# Tuning a minibinder against PncC

The target is the nicotinamide-nucleotide amidohydrolase PncC from an Elusimicrobiota bacterium, possibly just one domain of it. The site is a largely helical surface bordered by loops and a strand. Nothing here is measured in a lab: both the structures and the verdicts on mutations are computed.

Target sequence: MYSINDEPLEVVVADMLKTQNKTIALAESCTGGMITSQLVSVPGISSNLVAGLVTYSNESKIKQLGVKSATLEKFGAVSDETAREMAEGLYKVTGADIALSVTGIAGPDGGSEEKPKGLVYIALKHQDSIESFQLKLTGNRQRIRTLATLNALDIIRKYLKKVGT

Starting binder, 81 residues: QNEEIGLLLFWRFVQLFMLMFDDDDDFETENLGSEEGLIKVMIKALKKGVSDSLFEAIREYAEFLEDEELLKAVEEYEARQ

Co-folded model of the target and the binder:
Amino acid sequence: MYSINDEPLEVVVADMLKTQNKTIALAESCTGGMITSQLVSVPGISSNLVAGLVTYSNESKIKQLGVKSATLEKFGAVSDETAREMAEGLYKVTGADIALSVTGIAGPDGGSEEKPKGLVYIALKHQDSIESFQLKLTGNRQRIRTLATLNALDIIRKYLKKVGT
Amino acid sequence: QNEEIGLLLFWRFVQLFMLMFDDDDDFETENLGSEEGLIKVMIKALKKGVSDSLFEAIREYAEFLEDEELLKAVEEYEARQ
């Protein structure tokens, strides 16, 4: 019998969303829809998952999420500032209780000395607050995307655990 | 070795690891993407003690990786059980 210690992370998150009656939306870039896909795999998620957007290009971030072109020019797509604006825009567009954004450099190309492969920013917007997280992940493209996905789900779980106590 | 199998073992290990060591400041997930970092974290986890499910995930992954140091750590853990 699988128990709490055997349940997949996406099931744990989905159960917490359901128990707390909270909705979530996701704005993904480097993860390419992986976070949304994990949540969709859980039966009954439609009551809690509002939307998952894959805003892969800068133009999509501007048009779909209202990220400022000046922010992208000054700080780049992979930045705390962009992740925060993605989450803010997602929150406004969807009306979800929680909006999470992910932007980063999965590689093998796209990194620099200042912004190396594995740099990932996550932002979580809820009500009047926004939290952001910087990750410096290692590995090849698929491992970086996997770690970004699992860290995003874990960030959601920890938030829900905190507010549900 | 087969990349698909390796990625599945990686995914299963990482999620079980995150849930088990949720509040342990000694463990970070950022280093798990490199083989060296992954092996070090697995050995450290075995020394602290792990659940049966996490042990099985580590053992299966150790056999896939065929890393001598990790396999030795798995054997020593089994001997203590």

Each round mutates the best design so far and is compared with it.

## Round 1: F10Q, V14W and E35D

In the binder's first helix, F10 rests on target R143, T146 and L147, and V14 on L147 and L150. E35, in the second helix, grazes target R143. Do F10Q, V14W and E35D together enhance predicted binding?

Result: No, it is greatly diminished. Q10 hydrogen-bonds to target R143, D35 forms a salt bridge with it, and W14 spreads over F10's former partners. Several backbone hydrogen bonds disappear elsewhere. Polar contacts may be a poor substitute for the phenyl ring, but no single mutation can be blamed.

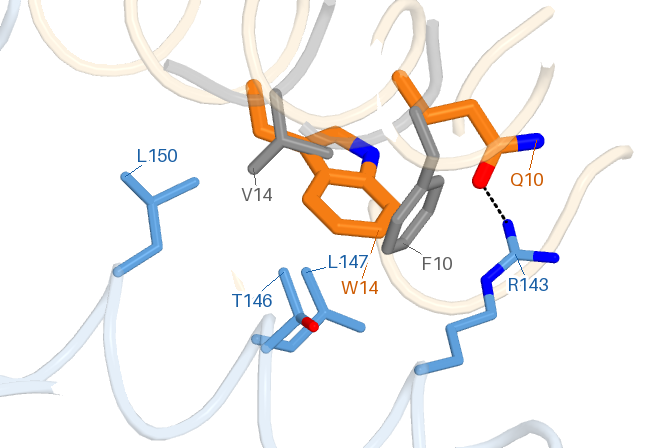
V14W and F10Q beside target R143, T146, L147 and L150, with old side chains gray, new ones orange and target residues blue. In every panel, a dashed line is a polar contact in that particular model; the text counts only contacts that most of the models share.

## Round 2: M18H

Binder M18, in the first helix, lies against target L150, N151 and D154. Is the M18H variant expected to hold on as well as before?

Result: No, far less well. The model cannot place it reliably. Histidine is probably too polar to cover target L150.

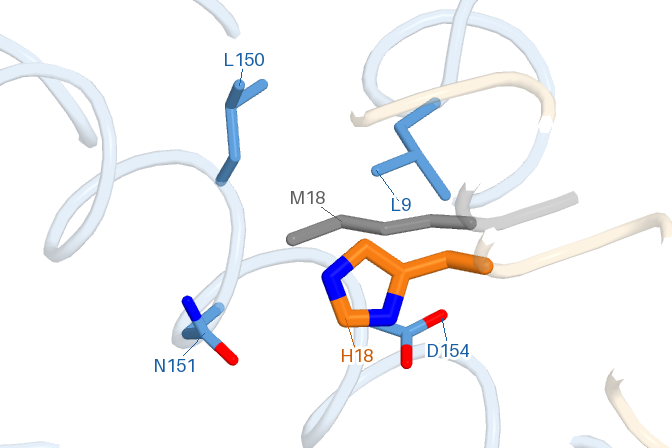
M18H with target L9, L150, N151 and D154.

## Round 3: E30Q

Binder loop residue E30 lies along target L135, K136 and L137, hydrogen-bonding to the backbone of K136 and, through its own backbone, to T138. How would predicted binding shift with E30Q?

Result: It would probably not shift. Glutamine keeps the hydrogen bonds and most of the packing, so the negative charge seems dispensable. E30 stays.

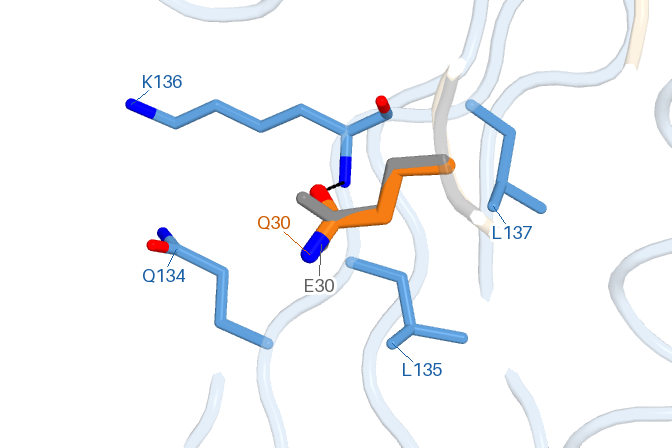
E30Q with target Q134, L135, K136 and L137.

## Round 4: F10N

Binder F10 covers target R143, T146 and L147. Is the F10N variant predicted to bind more tightly or more loosely?

Result: Much more loosely. No dependable binding arrangement emerges. Small, polar asparagine likely cannot replace the ring's hydrophobic packing.

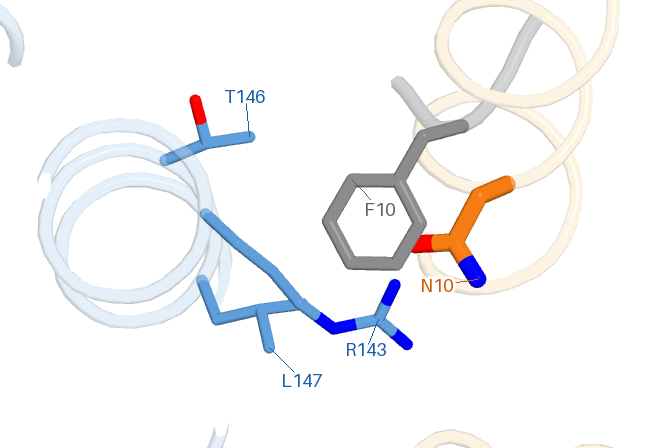
F10N with target R143, T146 and L147.

## Round 5: W11M

Binder W11, in the first helix, touches target M34, Q38, T146, T149 and L150. Does W11M enhance predicted binding?

Result: No, it is essentially unaltered. Methionine still reaches target Q38, T146 and L150, suggesting that tryptophan's full bulk is unnecessary. W11 stays.

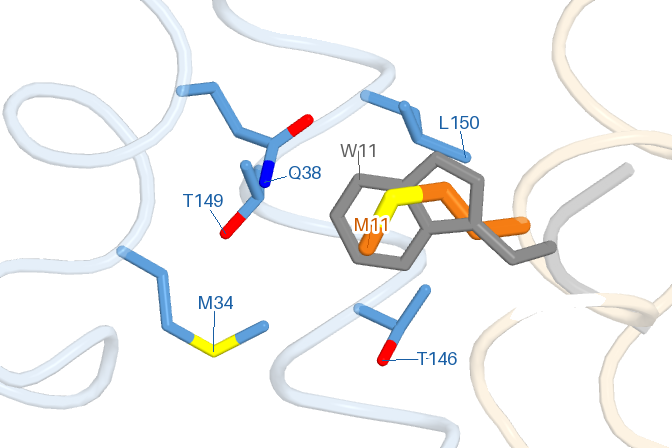
W11M with target M34, Q38, T146, T149 and L150.

## Round 6: E30R

Binder E30 runs alongside target L135 to T138. Is the E30R variant expected to keep its grip?

Result: No, it holds on less well. The backbone bonds to target T138 survive, but the packing and the hydrogen bond to K136 go. Since neutral glutamine is tolerated, positive charge near target K136 may be the problem.

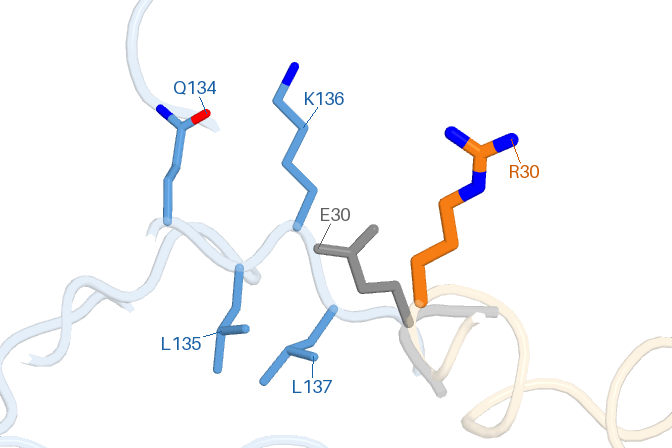
E30R with target Q134, L135, K136 and L137.

## Round 7: D22R

Binder D22, in the loop after the first helix, forms salt bridges with target R157 and K161. What would D22R do to predicted binding?

Result: Probably very little. Arginine packs against target R157 despite their like charges. The lost salt bridges apparently contribute little, perhaps because water screens them. D22 stays.

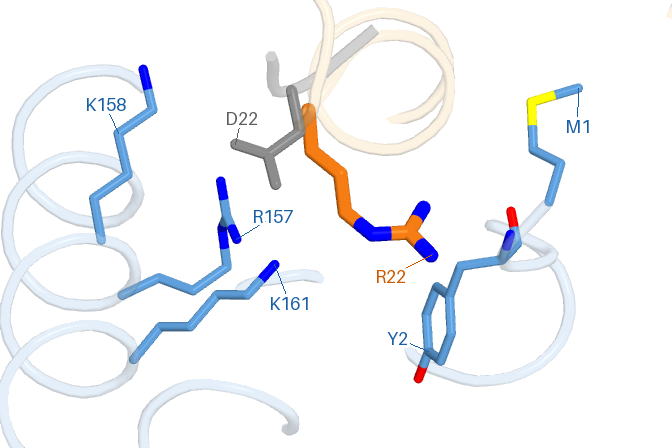
D22R with target R157, K158 and K161.

## Round 8: W11Y

Binder W11 spans target M34, Q38, T146, T149 and L150. Does W11Y make the modelled binding tighter or looser?

Result: Tighter, and W11Y joins the best design so far. Tyrosine packs on target Q38, T146 and L150, as methionine does, but also hydrogen-bonds to E10 and Q38. A ring with a polar tip seems to suit this mixed patch.

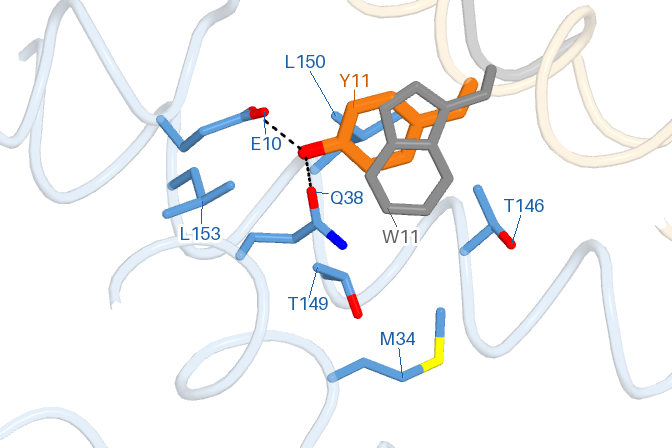
W11Y with target E10, M34, Q38, T146 and L150.

## Round 9: F10W

Binder F10 sits on target R143, T146 and L147. Is predicted binding enhanced by F10W?

Result: No, it is sharply diminished. Tryptophan touches the same residues, but binder L7 loses target Q142, and Y11 loses its hydrogen bond to E10 and its packing on Q38. The larger ring may push its neighbors out of position.

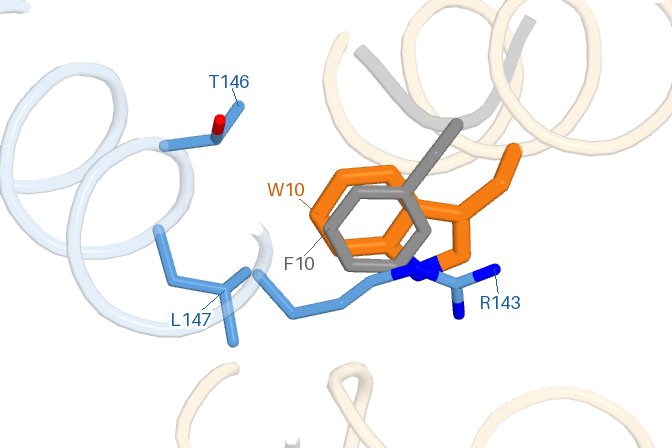
F10W with target R143, T146 and L147.

## Round 10: M18F

Binder M18 contacts target L150, N151 and D154. Is the M18F variant predicted to hold on as well?

Result: Yes, and even better, so M18F is kept. Phenylalanine has the same partners, and binder L19 gains packing on target L9 and V12, although binder T29 and E30 each lose a hydrogen bond. Given the histidine result, the benefit probably comes from a broad nonpolar surface, not merely from having a ring.

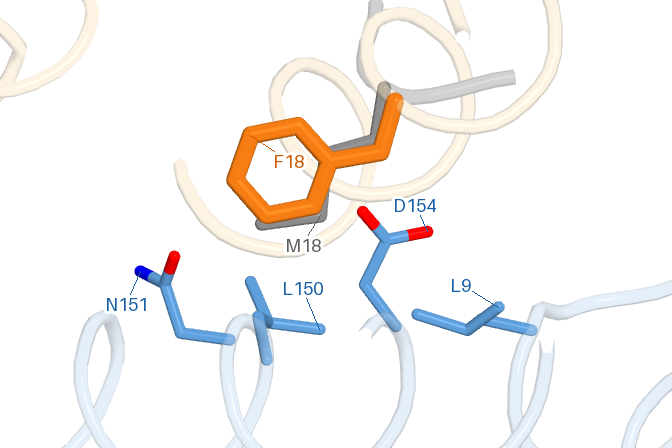
M18F with target L9, L150, N151 and D154.

## Round 11: M20Y

Binder M20, in the first helix, has no consistent target contact at this stage. How would predicted binding respond to M20Y?

Result: It would likely weaken greatly. Tyrosine packs on target I4 and hydrogen-bonds to N5, but the binder shifts, losing its L19 packing on target R157, D22 salt bridge to K161 and G33 hydrogen bond to T138. The new contacts may pull it out of a better fit.

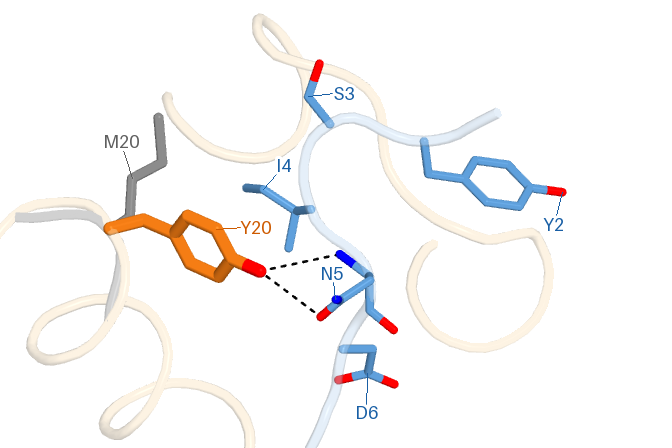
M20Y with target Y2, S3, I4, N5 and D6.

## Round 12: L8M, Q15S and S34T

In the binder's first helix, L8 makes no lasting contact, while Q15 packs on target L9 and hydrogen-bonds to its backbone. Binder loop residue S34 bonds through its backbone to target T138. With L8M, Q15S and S34T, is predicted binding tighter or looser?

Result: Tighter, and all three are carried forward. S15 keeps the hydrogen bond to target L9, M8 makes no lasting contact either, and T34 only brushes T138 and R143. Binder Y11 gains packing on target E10. The smaller serine may leave it more room, but no mutation can be credited alone.

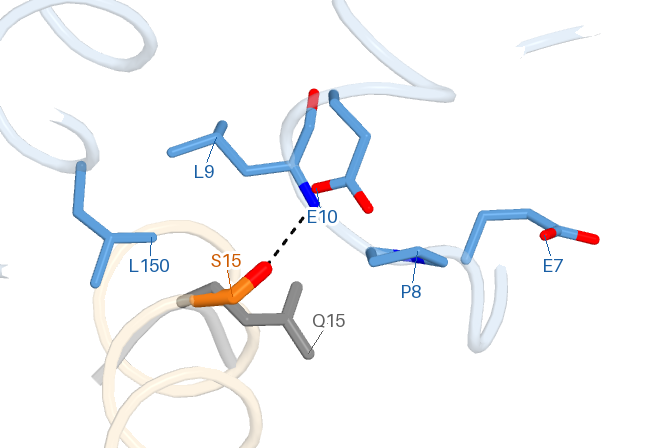
Q15S with target E7, P8, L9, E10 and L150.

## Round 13: L19Q

Binder L19, in the first helix, nestles against target L9, V12 and R157. Does L19Q enhance computed binding?

Result: No, it is about the same. Glutamine loses target V12 but keeps L9 and R157 and hydrogen-bonds to the backbone of E7, plausibly an even trade. L19 stays.

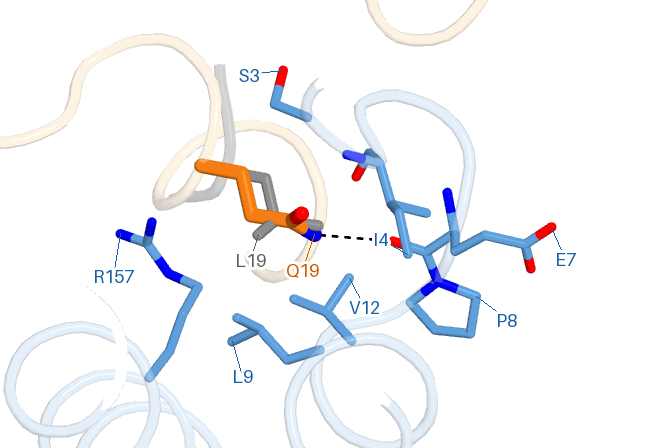
L19Q with target E7, L9, V12 and R157.

## Round 14: V14Y, F18L and L19N

Binder V14 touches target L147 and L150; F18 touches L150, N151 and D154; and L19 touches L9, V12 and R157. With V14Y, F18L and L19N, is the binder expected to hold on as well?

Result: No, far less well. Its placement is too uncertain to read contacts from. Crowding at position 14 or reduced packing at 18 and 19 could each be responsible.

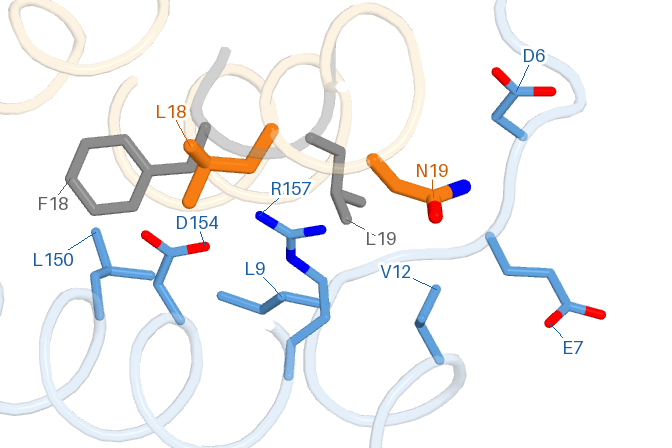
L19N and F18L with target L9, V12, L150, D154 and R157.

## Round 15: F10L, L19Q and E56Q

Binder F10 meets target R143, T146 and L147, and L19 meets L9, V12 and R157. E56, in the third helix, has no regular contact. How would F10L, L19Q and E56Q shift predicted binding?

Result: Probably not at all, so none is adopted. L10 retains target R143 and L147, Q19 again bonds to the backbone of E7, and Q56 stays clear. Leucine seems an adequate hydrophobic stand-in, at least in this combination.

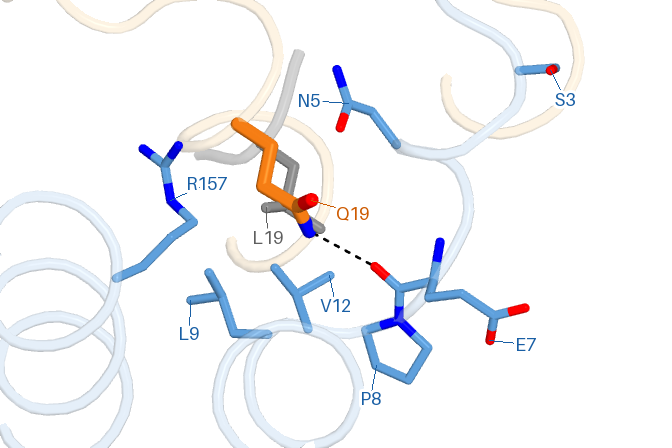
L19Q with target E7, L9, V12 and R157.

## The best design

The best design overall comes from round 12 and carries L8M, W11Y, Q15S, M18F and S34T. It is predicted to bind far better than the starting design, with a confidently modelled interface.

Final sequence: QNEEIGLMLFYRFVSLFFLMFDDDDDFETENLGTEEGLIKVMIKALKKGVSDSLFEAIREYAEFLEDEELLKAVEEYEARQ

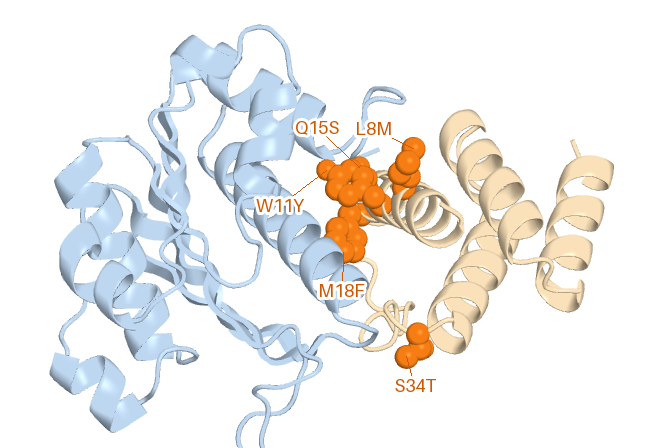
The final complex, with the target pale blue, the binder pale orange and side chains that differ from the start as orange spheres.

## What this target wants

The predictions favor a binder helix that covers target T146, L147 and L150 through positions 10, 11, 14 and 18. Position 10 suits a medium-sized hydrophobic side chain: phenylalanine, or possibly leucine. Position 11 does best with tyrosine, which both packs and hydrogen-bonds, and position 18 with phenylalanine. Valine is the safer choice at 14, though larger rings there appear only alongside other mutations.

Around this core, the best design hydrogen-bonds to the backbone of target L9 through S15 and to T138 through the backbone of its E30 and G33. Position 19 accepts leucine or glutamine, and positions 22 and 30 need no negative charge.

The predictions disfavor asparagine or tryptophan at binder position 10, histidine at 18, tyrosine at 20 and arginine at 30. Added contacts at the edge appear to be a poor bargain when they disturb the established fit.